Designing a nanobody against a Rhizobium PepSY domain

A helix lying beside a strand poses a mixed chemical problem: a binder must cover hydrophobic side chains while leaving nearby charges and backbone groups either paired or in water. The site here, on a PepSY domain-containing protein from Rhizobium, was such a surface. All structures and binding effects described were computed, and none was measured.

Target sequence: MNATSEQHAISLAKAFATEKGLRFEEPISARHLAVDQYLVTFAVEGASDPNTVIDPPEFIVQVDLGRNEVTLLPAM

Starting nanobody: QVQLQESGGGLVQAGGSLRLSCAASGNISNILFMGWYRQAPGKERELVAGIYVIGLTFYADSVKGRFTISRDNAKNTVYLQMNSLKPEDTAVYYCAVTRLPDDDDLRFYIYWGQGTQVTVSS

Modelled complex:
């Protein structure tokens, strides 16, 4: 239904993270939360290195294409 | 706040080419995305192609290999080169610009052009 919208949300989330100075690495995953709402999960750069402790190893950007909002979700 | 000037549409035979342009002016700081949507009669508006601030490009599957997007940063202008046009590409094409204007503002804003008709005859 929204494969194009998912790709756009992921790309907006990447652009947002880069502009905010957040470092990340692949893979990046997205979950459809609701109509036009996506949770985009990024691995923090270095999280896959067994010699490095990163906590939390991920951050999540919520993209709401219907409300024109992009949000870095708080860590838990 | 952002003005978008589109040009380049028209009537062309199948297999032909057109180049669309969209120049942005006004408050053009903090642009995250510039690109093109299209809307055919009776259909929903769909994202066709675009460029994100980090240089990443997007193309819908239906236009990959035929359309090329490019940007002239000095002119704040995005171009859509449309080759090997098909009747299915007939639509009104809308330039779109997405901005995130403030460091503390989580809301992005989408600005739309007036639209330019592309008609591909068989």
């Amino acid at each position: 239904m929204n494969a194009t919208s998912e790709q756009h949300a992921i790309s907006l989330a990447k652009a947002f993270a880069t502009e905010k100075g957040l470092r990340f690495e692949e893979p990046i995953s997205a979950r459809h939360l609701a109509v036009d709402q996506y949770l985009v999960t990024f691995a923090v750069e270095g999280a896959s290195d067994p010699n490095t402790v990163i906590d939390p190893p991920e951050f999540i950007v919520q993209v709401d294409l219907g409300r024109n909002e992009v949000t870095l979700l708080p860590a838990m | 706040q952002v003005q978008l000037q589109e040009s380049g549409g028209g009537l062309v035979q199948a297999g032909g080419s057109l180049r669309l342009s969209c120049a942005a002016s006004g408050n053009i700081s903090n642009i995250l995305f510039m690109g093109w949507y299209r809307q055919a009669p009776g259909k929903e508006r769909e994202l066709v192609a675009g460029i994100y601030v980090i240089g990443l490009t997007f193309y819908a599957d239906s236009v990959k290999g035929r359309f090329t997007i490019s940007r002239d940063n000095a002119k704040n202008t995005v171009y859509l080169q449309m080759n090997s046009l098909k009747p299915e590409d007939t639509a009104v094409y809308y330039c779109a610009v997405t901005r995130l204007p403030d460091d503390d503002d989580l809301r992005f804003y989408i600005y739309w052009g007036q639209g330019t008709q592309v008609t591909v005859s068989s």

Numbering runs sequentially along each chain rather than by an antibody scheme. Edited positions belong to the binder, mostly in its loops CDR1, CDR2 and CDR3, and the residues they touch belong to the target. A script made each mutant from the best design so far, called the parent.

The first mutant changed L to D at position 56 in CDR2 and T to I at position 98 in CDR3. L56 had rested against target S11, and T98 had grazed L12. Predicted affinity rose sharply, and this became the parent. D56 hydrogen-bonded to S11 and formed a salt bridge with K14, while I98 packed against L12. Both plausibly matched their neighbours better, one polar and one hydrophobic.

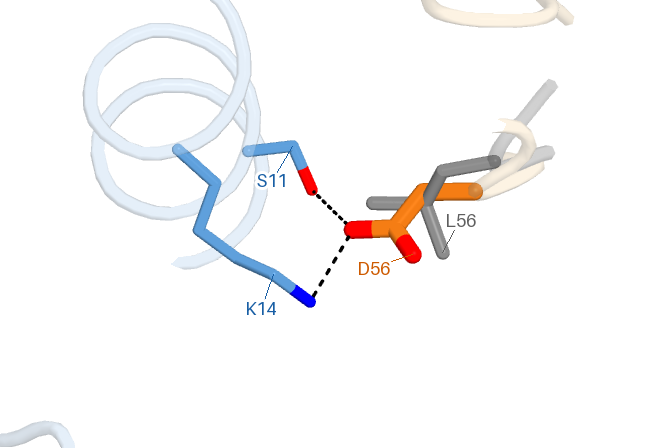
L to D at position 56, with the old side chain gray, the new one orange, and target S11 and K14 blue. The close-ups each come from a single predicted structure, whose polar contacts are dashed; the text follows the consensus of the predictions, so the two can differ.

Next came Y to F at position 52 in CDR2 and D to N at position 56. Y52 had hydrogen-bonded to target H8 and touched S11 and L12; D56 had held S11 and K14. Predicted binding came out far weaker than the parent's. No reliable pose emerged, so blaming the missing hydroxyl or charge remains a guess.

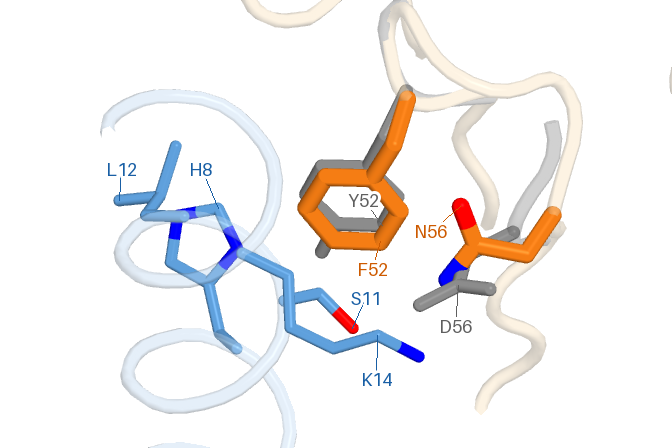
Y to F at position 52 and D to N at position 56, overlaid on the parent's pose by target H8, S11, L12 and K14.

In CDR3, L to I at position 100 was paired with L to M at position 106. L100 had touched target F16; L106 had touched T71 and bonded backbone to backbone with V70. Modelled binding stayed about level, and the parent was kept. The contacts persisted, suggesting that similar hydrophobic side chains served equally well.

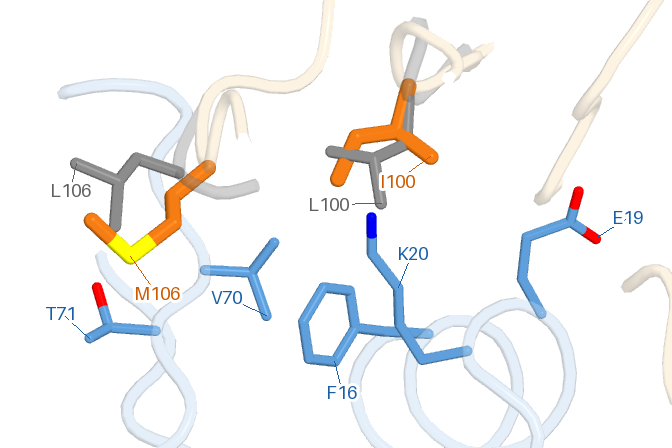
L to M at position 106 and L to I at position 100, near target F16, V70 and T71.

Another mutant combined D to N at position 56, the partner of target S11 and K14, with F to W at position 108 in CDR3. F108 had lain against L12, N68, E69 and V70, with a backbone bond to N68. This binder was predicted to underperform the parent by a wide margin. Without a trustworthy pose, contacts could not explain why.

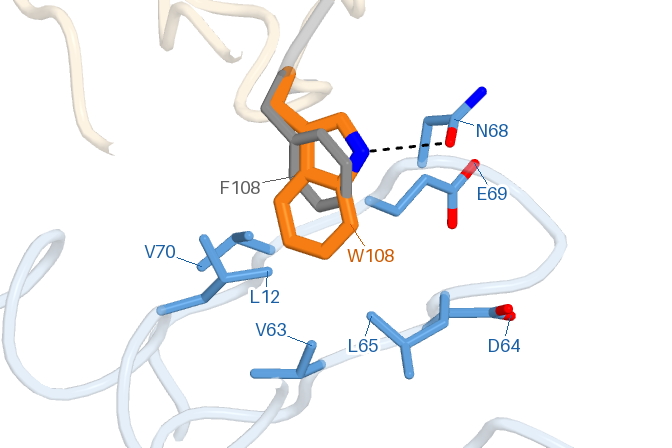
F to W at position 108, among target L12, N68, E69 and V70.

The next edits were I to L at position 28, V to S at position 53, L to S at position 106 and F to M at position 108. I28 had no stable contact, V53 had touched target A15, and L106 and F108 had lined the strand. The result was a stronger predicted hit and became the parent. S106 kept the V70 backbone bond but left T71, S53 only brushed A15, and M108 retained the ring's contacts. Flexible methionine may have fitted more easily, though no edit was isolated.

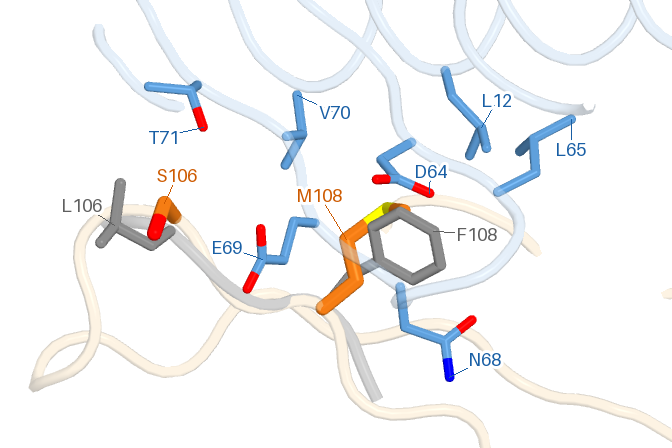
F to M at position 108 and L to S at position 106, near target L12 and N68 through T71.

F to G at position 33 in CDR1 then accompanied D to N at position 105, S to L at position 106 and R to N at position 107. F33 had covered target H8, S106 had bonded to V70, and D105 and R107 had formed salt bridges with K20 and E69. Predicted affinity went down. L106 regained T71, but G33 lost H8, N105 made only a hydrogen bond to K20, and N107 hardly reached the strand. Lost packing and charge pairing probably outweighed the gain.

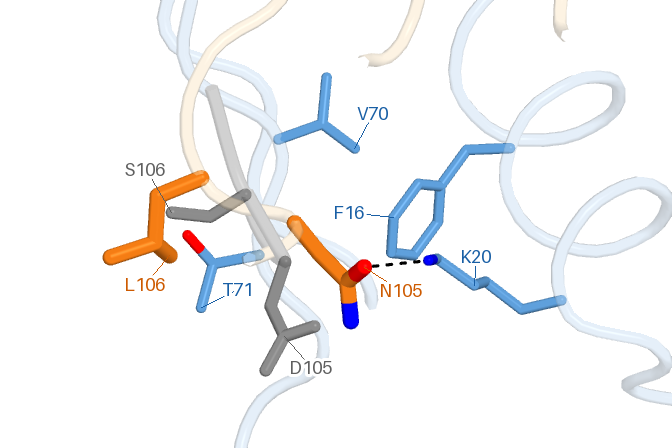
S to L at position 106 and D to N at position 105, near target K20, V70 and T71.

Y to S at position 52 and M to W at position 108 altered the partners of target H8 and of the patch between L12 and the strand. Computed binding came out far weaker. W108 reached further, to V63 and L65, but S52 lost H8, and binder D56 and D105 lost their bonds to S11 and K20. A broader footprint in one place apparently could not offset losses elsewhere.

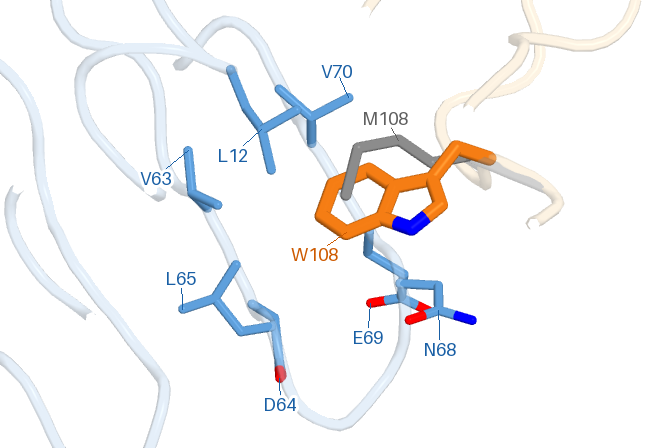
M to W at position 108, among target L12, V63, L65 and N68.

Within CDR2, I to V at position 54 came with F to V at position 58. I54 had touched target K14, A15 and T18, and F58 had touched T4 and Q7. Modelled binding went up, making this the parent. V54 kept its partners, V58 kept Q7, and binder D56 now also packed against K14. Smaller side chains may have let the loop settle against the helix.

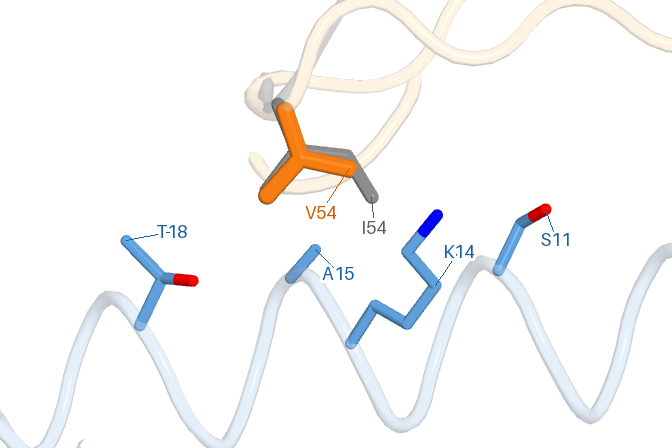
I to V at position 54, beside target K14, A15 and T18.

L to Y at position 32 in CDR1 was tried with Y to N at position 52. L32 had contacted target L12 and A15, and Y52 had spanned H8, S11 and L12. This binder greatly underperformed the parent in the prediction. Y32 lay against A15, F16 and E19, while N52 bonded to the S11 backbone without reaching H8. Binder V54 lost K14 and A15, suggesting a loosened grip on the helix.

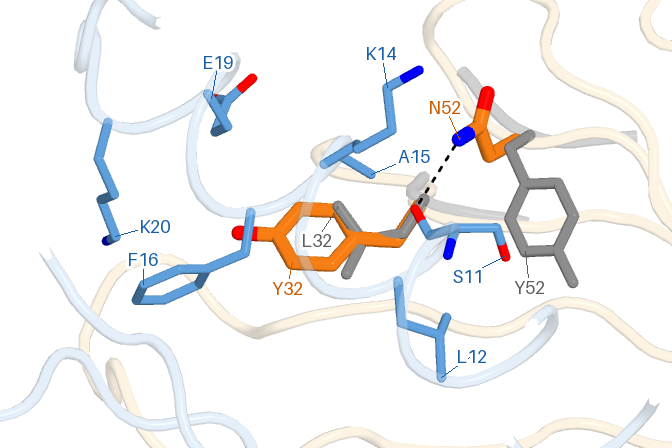
L to Y at position 32 and Y to N at position 52, near target S11, L12, A15, F16 and E19.

Y to N at position 52 also appeared with F to I at position 33, Y to K at position 59 and D to T at position 104. Y52 and F33 had shared target H8, while Y59 and D104 had skimmed T4 and K20. The mutant was a much weaker predicted hit. I33 moved to S11 and L12, N52 again took S11, and binder D56 lost it. Leaving H8 was a likely cost.

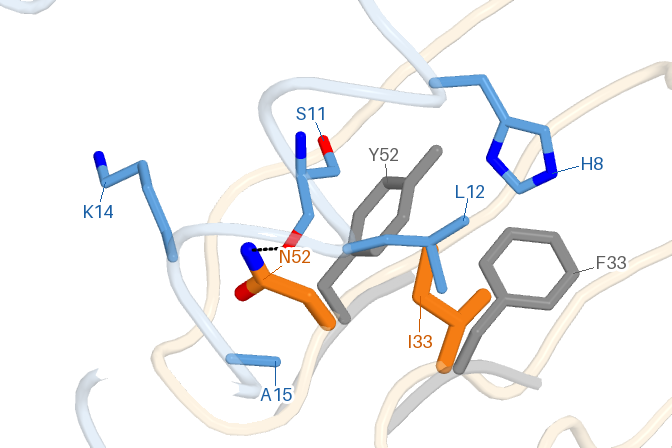
Y to N at position 52 and F to I at position 33, near target H8, S11 and L12.

The next pair was F to L at position 33, which had touched target H8, and V to F at position 58, which had touched Q7. Predicted affinity fell. L33 scarcely met H8, while F58 lay against T4 and H8. A ring approaching from position 58 seemingly could not replace one at 33, although either edit could have been responsible.

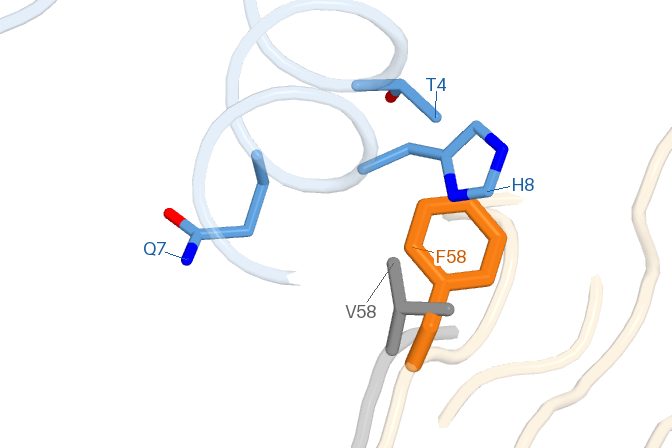
V to F at position 58, beside target T4, Q7 and H8.

Y to F at position 52 was then combined with S to T at position 53. Y52 had bonded to target H8, and S53 had brushed A15. Predicted binding came out far weaker. The pose shifted, F52 had no lasting contact, T53 grazed E19, and binder F33 and L47 both left H8. The tyrosine hydroxyl probably helped position this whole cluster, though T53 may have contributed to the shift.

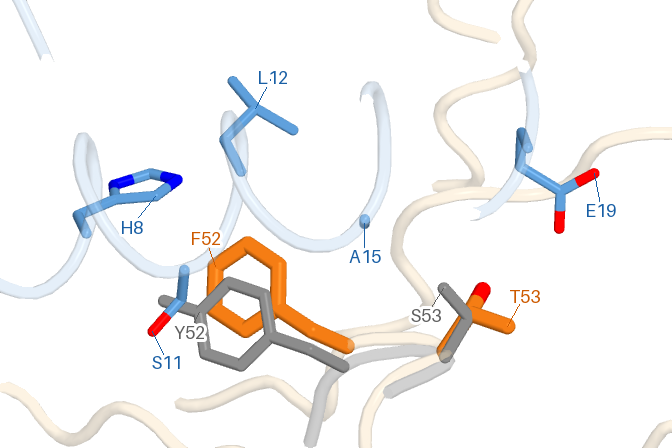
Y to F at position 52 and S to T at position 53, near target H8, A15 and E19.

Another mutant carried N to S at position 30, V to I at position 54, D to S at position 56 and M to F at position 108. N30 had touched target E19, V54 and D56 had shared K14, and M108 had spanned L12 and the strand. Computed binding dropped. S30 gained a hydrogen bond to E19 and I54 kept its partners, but S56 lost the salt bridge and barely reached S11, and F108 missed L12. Those losses offer a plausible explanation.

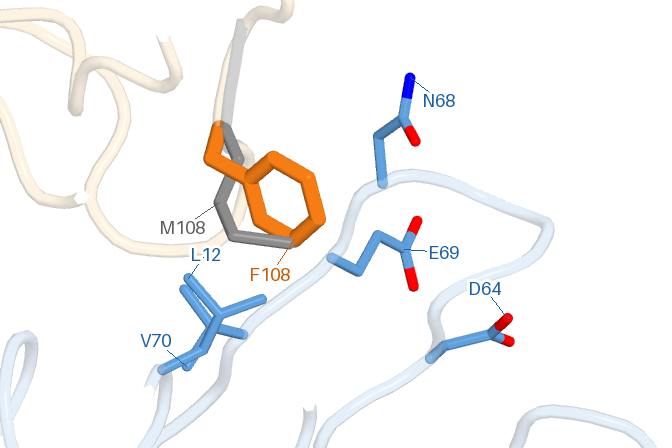
M to F at position 108, among target L12, N68, E69 and V70.

L to Y at position 32 and S to L at position 106 replaced residues that had met target L12 and A15, and the V70 backbone, respectively. This binder was predicted to fall far short of the parent. In a shifted pose, Y32 bonded to the S11 backbone and L106 left V70 for K20. The added bulk may have prevented helix and strand from being engaged well together.

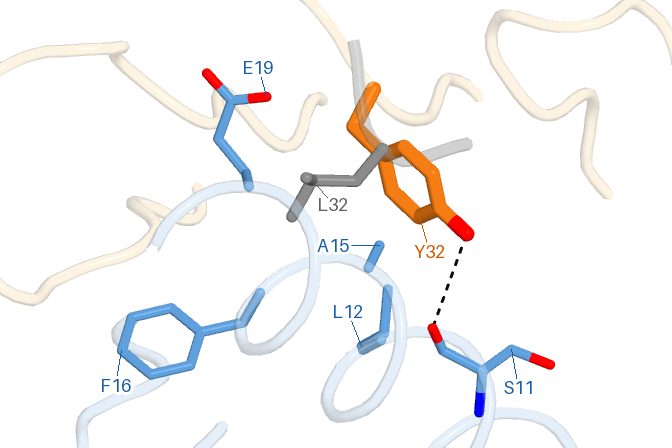
L to Y at position 32, beside target S11, L12 and A15.

M to W at position 108 and I to T at position 110 changed two CDR3 neighbours of target N68. The mutant was a weaker predicted hit. W108 again reached V63 and L65, but T110 lost N68, and binder F33 and L47 lost H8. The large ring may have strained the fit across the interface.

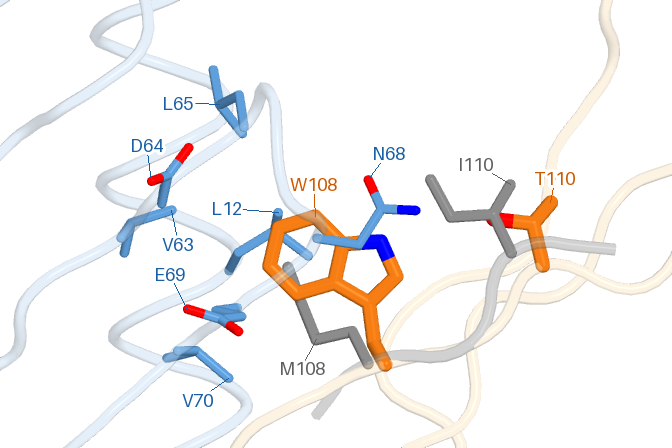
M to W at position 108 and I to T at position 110, near target V63, L65 and N68.

N to L at position 30 came with D to N at position 103. N30 had rested on target E19, and D103 had only skimmed K20. Predicted affinity stayed about the same, so the parent remained. Both contacts were similar afterwards, suggesting tolerant positions.

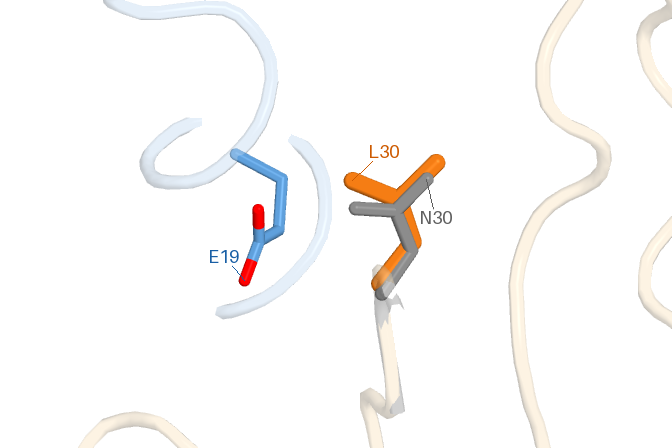
N to L at position 30, beside target E19.

V to I at position 54 was joined by V to T at position 58, Y to L at position 59 and D to Q at position 103. V54 had touched target K14, A15 and T18, V58 had touched Q7, and Y59 and D103 had grazed T4 and K20. Modelled binding came out weaker. I54 kept its partners, but the other new residues made no stable contact, and binder D56 no longer packed against K14. Several small losses may have added up.

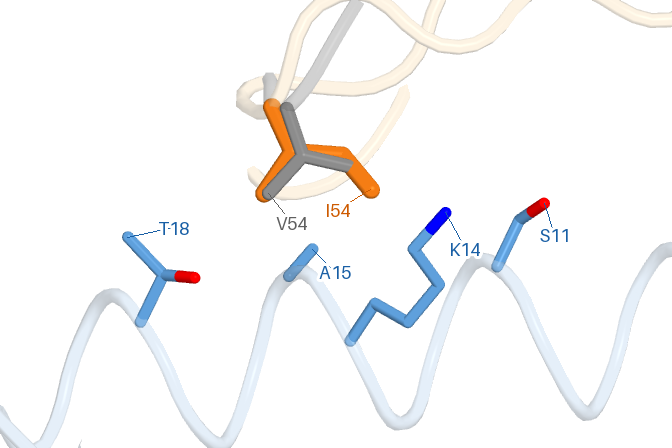
V to I at position 54, beside target K14, A15 and T18.

The best design overall was the parent that introduced V54 and V58, which also carried L28, S53, D56, I98, S106 and M108. It was predicted to bind far better than the start, with a confidently modelled interface.

Final sequence: QVQLQESGGGLVQAGGSLRLSCAASGNLSNILFMGWYRQAPGKERELVAGIYSVGDTVYADSVKGRFTISRDNAKNTVYLQMNSLKPEDTAVYYCAVIRLPDDDDSRMYIYWGQGTQVTVSS

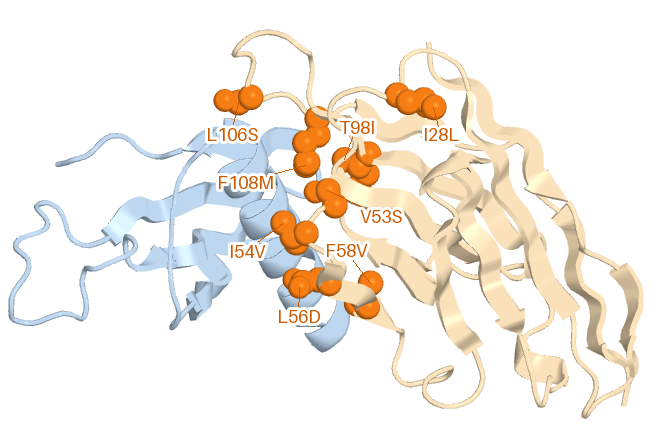
The final complex, with the target pale blue, the binder pale orange, and side chains that differ from the start as orange spheres.

On the target helix, the predictions favored binder Y52 hydrogen-bonding to H8, an aromatic F33 alongside it, and an acidic D56 pairing with S11 and K14. They also favored compact valines at 54 and 58, and aliphatic side chains at 32, 98 and 100 over target L12, A15 and F16. Along the strand, they favored backbone bonds from a small S106 and a flexible M108, with R107 facing target E69 and I110 against N68.

The changes to avoid, by these predictions, were replacing binder Y52 or F33, removing the charge at 56, and placing tyrosine at 32 or tryptophan at 108. Because every mutant carried several edits, each of these preferences is an inference from combinations.